# Fitting an antibody to a bacterial GIY-YIG protein

An arginine on a loop marked the binding site of the target, a bacterial GIY-YIG domain-containing protein. The binder was an antibody Fv, made of heavy-chain and light-chain variable domains.

Target sequence: MTTRFYYTYVLRSLRDGKLYIGSTGDLKKRLREHQRGGNTSTARRLPFELAFYEAFSTQLDAQRRERYFKTSKGKTTLRQMLKEYLRGAAE

Starting design: VH: QVQLVQSGAEVKKPGASVKVSCKGSGYTSNIRLMHWVRQAPGQRLEWIGEIVFFDSYARYNQKFKGRVTLTVDISASTAYMELSSLRSEDTAVYYCARKRRDGSGLAIWGQGTLVTVSS VL: DVVMTQSPLSLPVTPGEPASISCRSSQSLYDSDLGVLLNWYLQKPGQSPQLLIYGASKRASGVPDRFSGSGSGTDFTLKISRVEAEDVGVYYCMQDIDVPYTFGQGTKVEIK

Predicted complex (target, then binder):
Amino acid sequence: MTTRFYYTYVLRSLRDGKLYIGSTGDLKKRLREHQRGGNTSTARRLPFELAFYEAFSTQLDAQRRERYFKTSKGKTTLRQMLKEYLRGAAE
Amino acid sequence: QVQLVQSGAEVKKPGASVKVSCKGSGYTSNIRLMHWVRQAPGQRLEWIGEIVFFDSYARYNQKFKGRVTLTVDISASTAYMELSSLRSEDTAVYYCARKRRDGSGLAIWGQGTLVTVSS
Amino acid sequence: DVVMTQSPLSLPVTPGEPASISCRSSQSLYDSDLGVLLNWYLQKPGQSPQLLIYGASKRASGVPDRFSGSGSGTDFTLKISRVEAEDVGVYYCMQDIDVPYTFGQGTKVEIK
Repeated sequence: MTTRFYYTYVLRSLRDGKLYIGSTGDLKKRLREHQRGGNTSTARRLPFELAFYEAFSTQLDAQRRERYFKTSKGKTTLRQMLKEYLRGAAE
Repeated sequence: QVQLVQSGAEVKKPGASVKVSCKGSGYTSNIRLMHWVRQAPGQRLEWIGEIVFFDSYARYNQKFKGRVTLTVDISASTAYMELSSLRSEDTAVYYCARKRRDGSGLAIWGQGTLVTVSS
Repeated sequence: DVVMTQSPLSLPVTPGEPASISCRSSQSLYDSDLGVLLNWYLQKPGQSPQLLIYGASKRASGVPDRFSGSGSGTDFTLKISRVEAEDVGVYYCMQDIDVPYTFGQGTKVEIK
């Protein structure tokens, strides 16, 4: 049997340069949904690119990671993890 | 200096297609999103569409959807605009343009590519 | 589509004098998260457009301080405090709040 993965993902808006953090069981489908404006939280910030993702074998672990990255401390960690990406993207 | 260099002028007949290239260059030319804009003689600027380099997701001005295709080659830092079923009213200068890192608005423009459609 | 309307369409000026260009949008360009999504461009004769102002009032890098932008909602103004010979060309406002992004008709500034 193949283990199903669940994803914590980070998008960067190419409109405002700010991050969006989410989780999903189907990353490709969720990315298409964001890009076509099907998510009210992100529709006005289109377009996006995928900056980062992690895969977990359980949904609860992916969701817990998402909640962590949304905290003040988690956002600081995330920006340090993506330091070179954010420097390049900001040019 | 970040620069956008476009392919040369084209003369086409009605019904043909044209493909314009736009290559980014410079030390930090890490292009992520490219816009395309055209200007017919004596007319206002007109936005054609935009394309995300990461996943080739494109958004189009509906006026051109069905005739325009935007593509990218990430490894070459090059964007392409293809316009099919050309008409005489498609005669225009076609520009690629992008935003600077933290600014709104299109700060960096290619030199423009004149496409002339005539019988 | 958001309609952008400029006035005047032709603006003859004497060097050293001020100039003012109006731009009106068919809907508000204010976004509570992104701010005001109105840009100004100058297209000098024979050249590509160059960004002057973004966010209604922010000067782009390298743009002289004689250029200033103001306005909110649907009414916007670009001012040149003292027109110089190098300022001739066509000025365009542009909204980037909604796709398709749209430009005004242009204002041709020329020395009289």

All structures and effects were computed rather than measured, by comparing predicted interfaces. Numbering runs sequentially along each chain and follows no antibody convention.

At the start, that arginine, target Arg15, formed hydrogen bonds with the light-chain backbone. The heavy chain covered target Leu14 and Pro47 and formed a salt bridge with target Glu49. Each round altered the binding loops (CDRs) of the best design so far, and only improvements were carried forward.

## Round 1: Heavy-chain Arg101Tyr

The heavy-chain Arg101Tyr variant, set against the starting design, was predicted to be a roughly equivalent binder. In CDR-H3, the arginine had rested against target Ala90 and Glu91, which the tyrosine only grazed. Heavy-chain Arg32 also lost contact with target Leu14, so these contacts seemed to matter little.

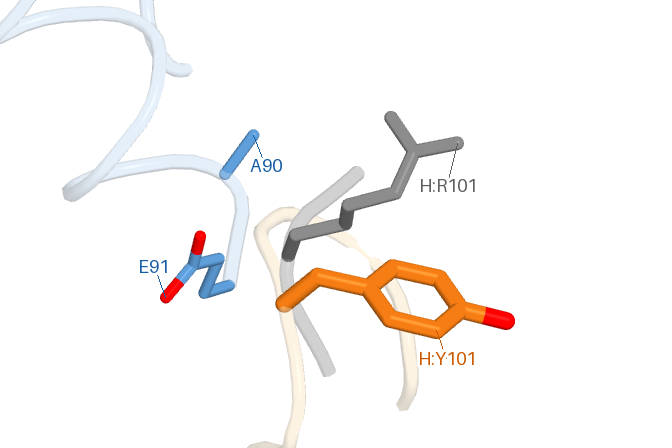
Heavy-chain Arg101Tyr beside target Ala90 and Glu91, with the old side chain gray, the new one orange and target residues blue. Dashes in these pictures mark polar contacts in a single prediction; only those that persist from model to model count as bonds in the text.

## Round 2: Heavy-chain Arg32Met and Glu50Lys

Once heavy-chain Arg32Met and Glu50Lys were introduced, predicted binding became far weaker. Arg32 in CDR-H1 had supplied the salt bridge to target Glu49, and Glu50 in CDR-H2 had touched target Pro47. Methionine cannot form that bridge, and lysine reverses a charge. Either could have been responsible, but the variant could not be placed reliably on the target.

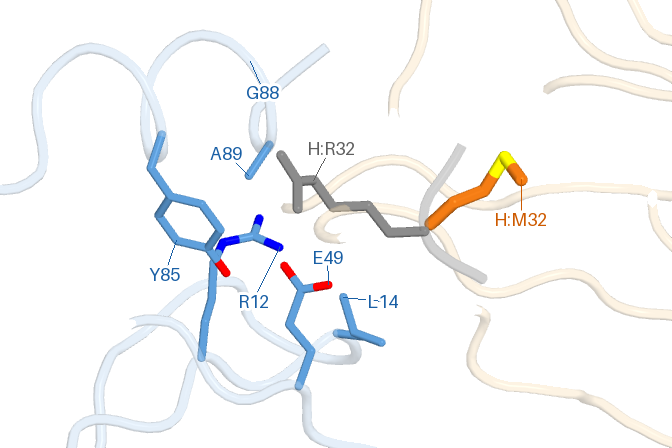
Heavy-chain Arg32Met, laid onto the earlier pose, near target Leu14, Glu49, Tyr85 and Ala89.

## Round 3: Heavy-chain Arg59Glu

With heavy-chain Arg59Glu, the modelled binder held the target less firmly. This CDR-H2 arginine lay near the like charge of target Arg15, so an acid might have seemed helpful. However, it also lay against target Leu46 and hydrogen-bonded to its backbone, a donor role glutamate cannot fill. Those contacts may have outweighed the repulsion, although the new pose was uncertain.

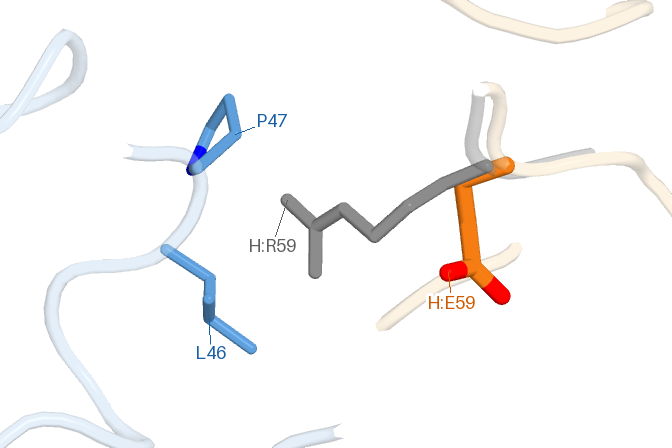
Heavy-chain Arg59Glu beside target Leu46 and Pro47.

## Round 4: Heavy-chain Glu50Lys and light-chain Ile97Gln

The predicted effect of heavy-chain Glu50Lys with light-chain Ile97Gln was strongly unfavorable. No dependable pose emerged. Ile97 in CDR-L3 had bonded to target Arg15 through its backbone, which glutamine could also offer. Suspicion therefore fell on the lysine near target Pro47, although it was never tested alone.

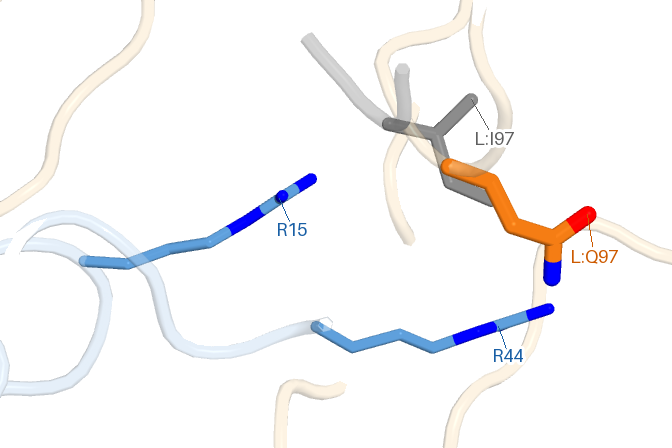
Light-chain Ile97Gln beside target Arg15 and Arg44.

## Round 5: Heavy-chain Ser104Thr

With heavy-chain Ser104Thr, the antibody appeared in the prediction to bind about as tightly. Neither side chain made a consistent target contact from this CDR-H3 position, so the extra methyl group probably had little to act on.

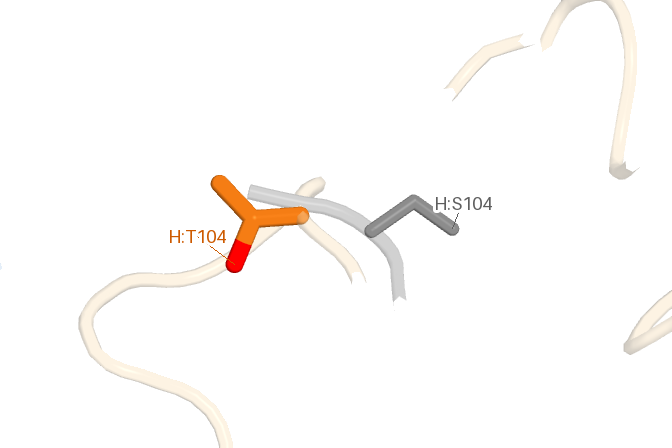
Heavy-chain Ser104Thr, with no target residue close enough to draw.

## Round 6: Light-chain Leu37Ala

The light-chain Leu37Ala variant was predicted to bind about as well as the best design so far, still the starting one. A marginal CDR-L1 contact with target Arg15 disappeared. Meanwhile, light-chain Tyr101 gained a hydrogen bond to that arginine and light-chain Asp33 met target Arg45, with no net benefit.

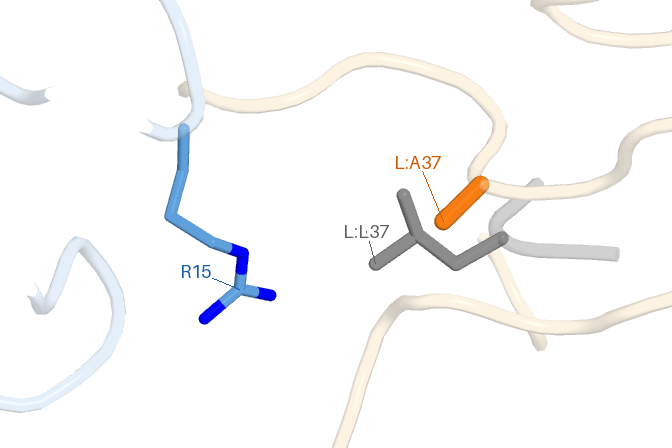
Light-chain Leu37Ala beside target Arg15.

## Round 7: Heavy-chain Gly103Arg and Gly105Ala

Once heavy-chain Gly103Arg and Gly105Ala were introduced, the antibody became a tighter predicted binder, and both were kept. Neither CDR-H3 glycine had steadily engaged the target. Arg103 now made a backbone-to-backbone hydrogen bond with target Arg15, lay against target Asp16 and bonded to its backbone. Heavy-chain Arg59 lost its hydrogen bond to target Leu46.

The new contacts offered a plausible explanation. Ala105 had none, but alanine restricts a backbone more than glycine and may have helped shape the loop.

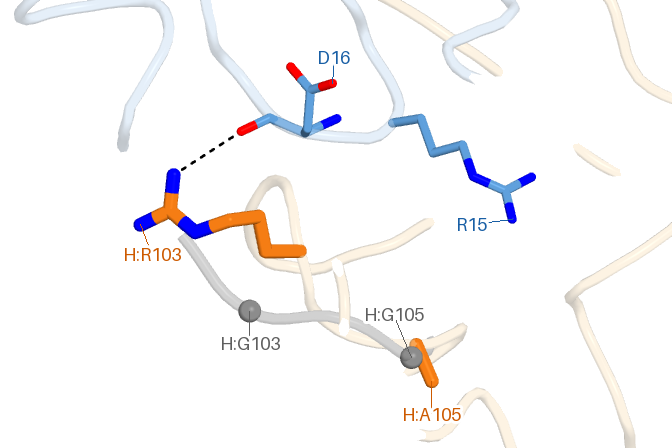
Heavy-chain Gly103Arg and Gly105Ala with target Arg15 and Asp16.

## Round 8: Heavy-chain Glu50Ala and light-chain Leu34Glu

With heavy-chain Glu50Ala and light-chain Leu34Glu, the binder was predicted to hold the target far less firmly. Its placement was unreliable. Alanine shortened the side chain that had met target Pro47, while glutamate replaced a CDR-L1 leucine lying against target Arg15 and Asp16. Lost packing or repulsion from that aspartate could have contributed.

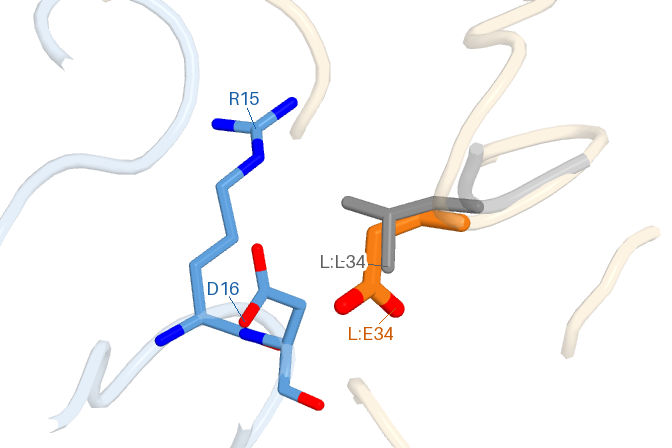
Light-chain Leu34Glu, laid onto the earlier pose, beside target Arg15 and Asp16.

## Round 9: Light-chain Val36Asn

The computed effect of light-chain Val36Asn on binding was favorable, and it joined the best design so far. Neither residue at this CDR-L1 position touched the target consistently, so the contacts did not explain the gain.

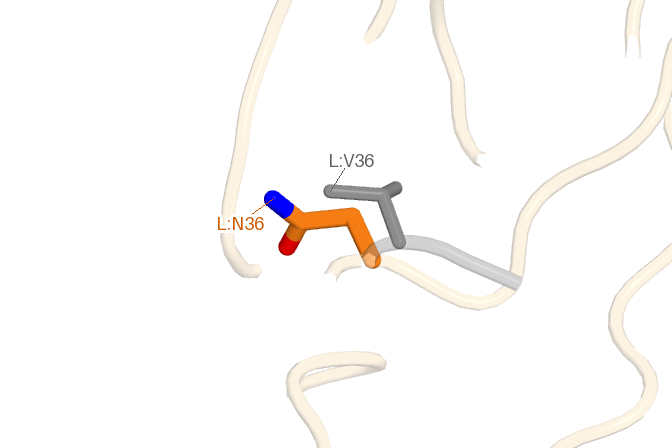
Light-chain Val36Asn, with no target residue close enough to draw.

## Round 10: Heavy-chain Asp102Ile and light-chain Asp96Pro

With heavy-chain Asp102Ile and light-chain Asp96Pro, the modelled antibody appeared to bind more tightly, and both were carried forward. Asp102 in CDR-H3 had formed a salt bridge with target Arg12 and touched target Gly17. Isoleucine exchanged the bridge for broad packing across target Arg12, Leu14, Arg15, Asp16, Gly17 and Ala89. Even charged residues offer carbon surfaces to a nonpolar neighbor.

In CDR-L3, proline preserved the backbone hydrogen bond to target Arg15. Light-chain Asp31 gained a salt bridge to that arginine, heavy-chain Tyr57 reached target Arg36, and heavy-chain Arg32 no longer sat near the like charge of target Arg12. The two replacements' contributions could not be separated.

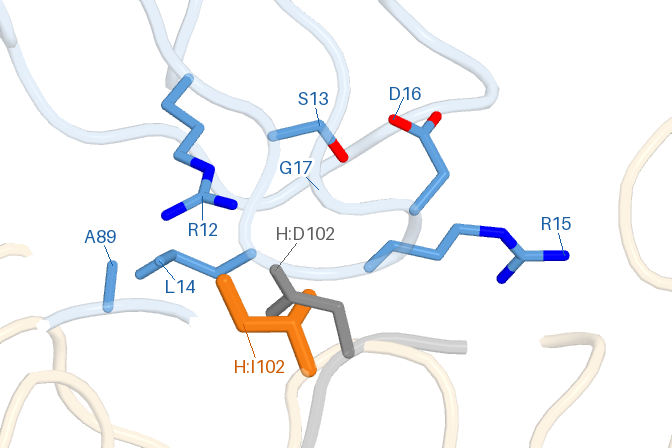
Heavy-chain Asp102Ile with target Arg12 through Gly17 and Ala89.

## Round 11: Heavy-chain Ile102Lys and light-chain Leu37Trp

The variant with heavy-chain Ile102Lys and light-chain Leu37Trp, set against the best design so far, was a far weaker predicted binder. Lysine gave up the isoleucine's packing and merely brushed target Ala90, while heavy-chain Arg103 lost its hold on target Asp16. Tryptophan did settle against target Arg15, and new hydrogen bonds formed elsewhere, but these apparently could not offset the disruption.

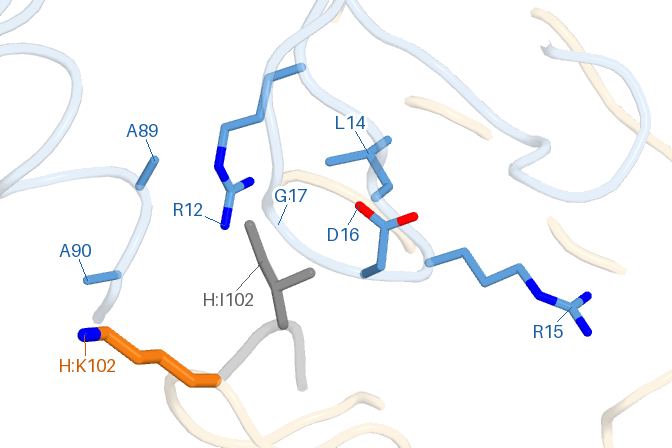
Heavy-chain Ile102Lys with target Arg12, Leu14 through Gly17, Ala89 and Ala90.

## Round 12: Heavy-chain Phe54Ile and Arg59Lys

Once heavy-chain Phe54Ile and Arg59Lys entered CDR-H2, computed binding became far weaker. Phenylalanine had spanned target Glu49 and Leu50, whereas isoleucine reached only the former. Lysine retained the positive charge but little of arginine's contact with target Leu46, and heavy-chain Tyr57 left target Arg36. Side-chain reach and shape seemed important along this loop.

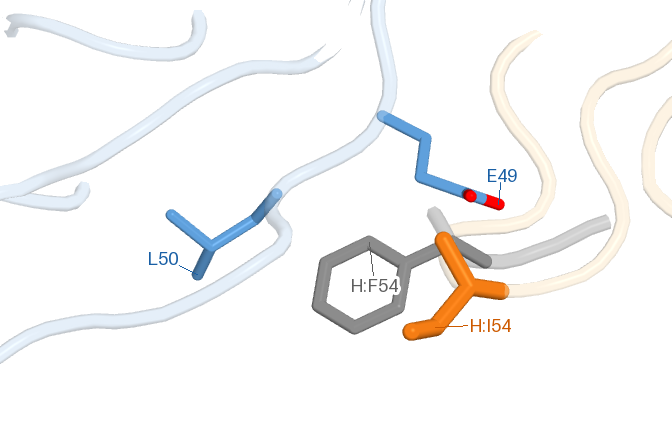
Heavy-chain Phe54Ile beside target Glu49 and Leu50.

## Round 13: Light-chain Pro96Trp

With light-chain Pro96Trp, the modelled binder held the target about as firmly, so proline stayed. The hydrogen bond to target Arg15 persisted with aspartate, proline and tryptophan alike, as suits a backbone interaction. Light-chain Asp31 lost its bridge to that arginine, and heavy-chain Tyr57 its contact with target Arg36, at no evident cost.

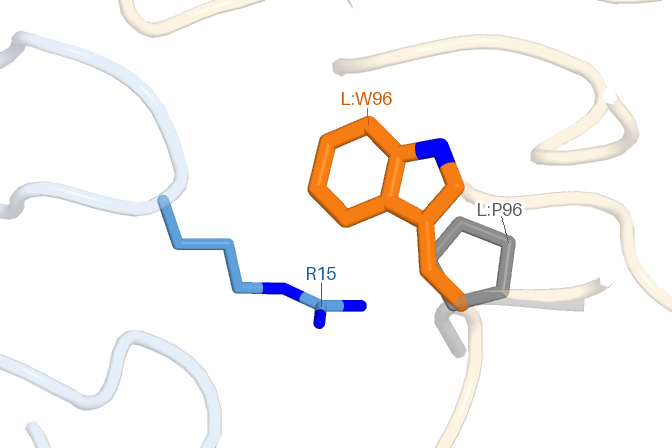
Light-chain Pro96Trp beside target Arg15.

## Round 14: Heavy-chain Asp55Thr and light-chain Ile97Glu

The predicted effect of heavy-chain Asp55Thr with light-chain Ile97Glu was essentially null, and neither was kept. Threonine lost the CDR-H2 hydrogen bond to target Gln35, and packing thinned elsewhere. Glutamate retained the backbone bond to target Arg15 and added a salt bridge to target Arg44. Gains and losses may have cancelled.

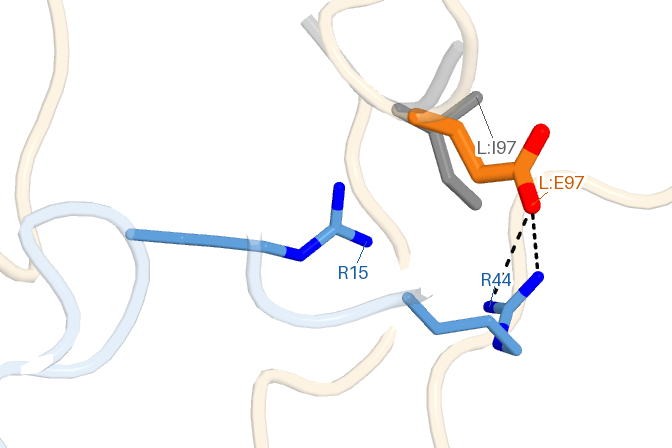
Light-chain Ile97Glu beside target Arg15 and Arg44.

## Round 15: Heavy-chain Lys99Glu and light-chain Asp33Tyr

With heavy-chain Lys99Glu and light-chain Asp33Tyr, the antibody appeared in the prediction to bind less tightly. Tyrosine removed a CDR-L1 charge close to target Asp16, but also the salt bridge to target Lys18. Heavy-chain position 99 only skimmed the target before and after, although reversing its charge could have disturbed CDR-H3. Heavy-chain contacts with target Arg12, Leu14 and Arg36 were also lost.

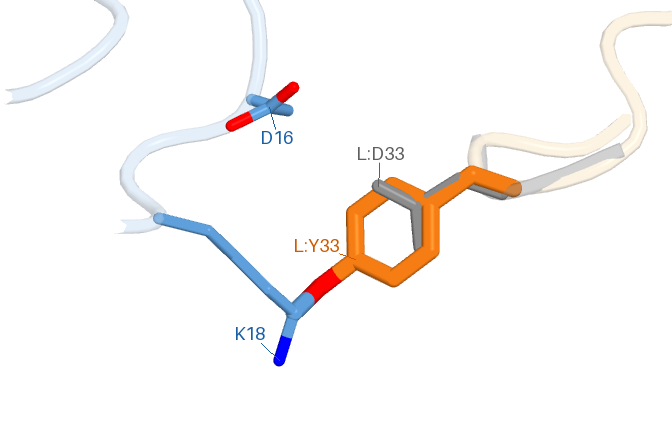
Light-chain Asp33Tyr beside target Asp16 and Lys18.

## Round 16: Heavy-chain Val52Tyr and light-chain Leu37His

The variant with heavy-chain Val52Tyr and light-chain Leu37His was a far weaker predicted binder than the best design so far. Val52 in CDR-H2 had fitted against target Leu14 and Pro47, where tyrosine may have been too bulky. Histidine introduced a polar ring near target Arg15. Without a trustworthy pose, neither explanation could be checked.

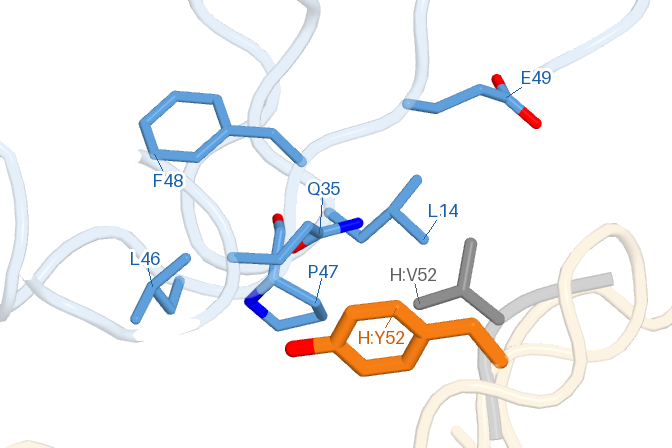
Heavy-chain Val52Tyr with target Leu14, Gln35 and Leu46 through Glu49.

## Round 17: Heavy-chain Phe54Ile and Arg98His

Once heavy-chain Phe54Ile and Arg98His were introduced, predicted binding weakened. Isoleucine again failed to reach target Leu50, and histidine lost a faint CDR-H3 contact with target Glu91. Packing on target Arg12, Arg36 and Glu49 also diminished. The resemblance to round 12 suggested a role for the aromatic ring, without isolating it.

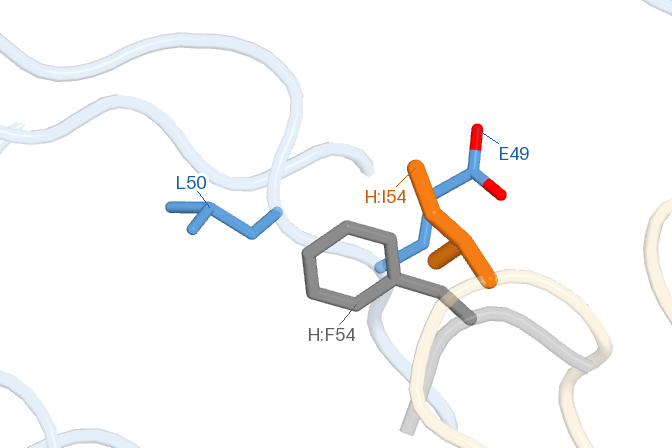
Heavy-chain Phe54Ile with target Glu49 and Leu50.

## Round 18: Heavy-chain Lys99Ala and light-chain Leu34Tyr

With heavy-chain Lys99Ala and light-chain Leu34Tyr, the binder was predicted to hold the target far less firmly. The complex had no well-defined arrangement. Tyrosine may have crowded target Arg15 and Asp16, where leucine had fitted, or the lysine may have supported CDR-H3 despite its slight target contact.

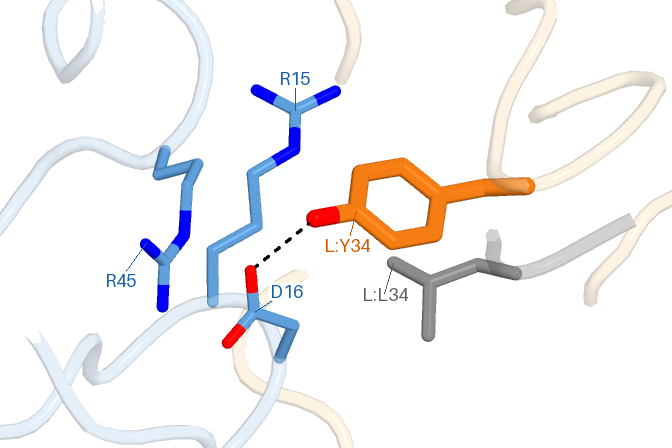
Light-chain Leu34Tyr, laid onto the earlier pose, near target Arg15, Asp16 and Arg45.

## What the target asks of a binder

The best design overall came from round 10 and ranked far above the start, with a confidently predicted interface. It carried heavy-chain Asp102Ile, Gly103Arg and Gly105Ala, and light-chain Val36Asn and Asp96Pro.

Final design: VH: QVQLVQSGAEVKKPGASVKVSCKGSGYTSNIRLMHWVRQAPGQRLEWIGEIVFFDSYARYNQKFKGRVTLTVDISASTAYMELSSLRSEDTAVYYCARKRRIRSALAIWGQGTLVTVSS VL: DVVMTQSPLSLPVTPGEPASISCRSSQSLYDSDLGNLLNWYLQKPGQSPQLLIYGASKRASGVPDRFSGSGSGTDFTLKISRVEAEDVGVYYCMQPIDVPYTFGQGTKVEIK

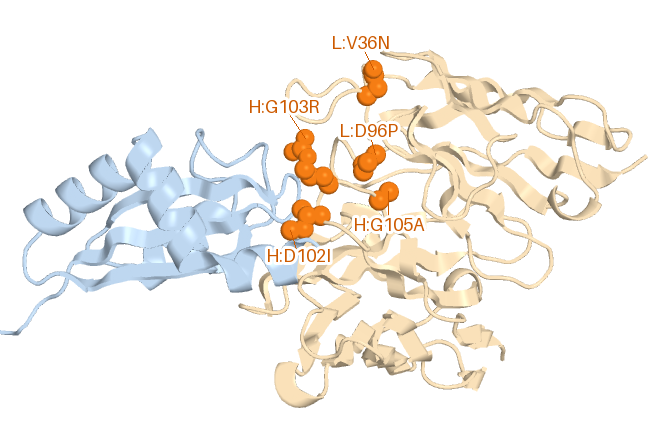
The final complex, with the target pale blue, the binder pale orange and side chains that differ from the start as orange spheres.

The predictions favored enclosing the loop around target Arg15. The heavy chain did so with nonpolar Ile102 and hydrogen-bonding Arg103, each introduced with a partner replacement. The light chain supplied aliphatic Leu34, an acid at 33 facing target Lys18, and backbone bonds from 96 and 97, where side chains could vary. Light-chain Asn36 was favored for reasons the contacts left open.

Across the rest of the site, the predictions favored compact heavy-chain Leu33 and Val52 against target Leu14 and Pro47, with heavy-chain Glu50 alongside. They also favored keeping heavy-chain Arg32 paired with target Glu49, aromatic heavy-chain Phe54 reaching target Leu50, and heavy-chain Arg59 against target Leu46.

The changes to avoid were charge reversals at heavy-chain 50, 59 and 99, lysine at heavy-chain 102, a smaller residue at heavy-chain 54, bulk at heavy-chain 52, and an acid or large ring at light-chain 34. Apart from heavy-chain Arg59Glu, these cautions rested on paired replacements, so the blame assigned to any one position remained an inference.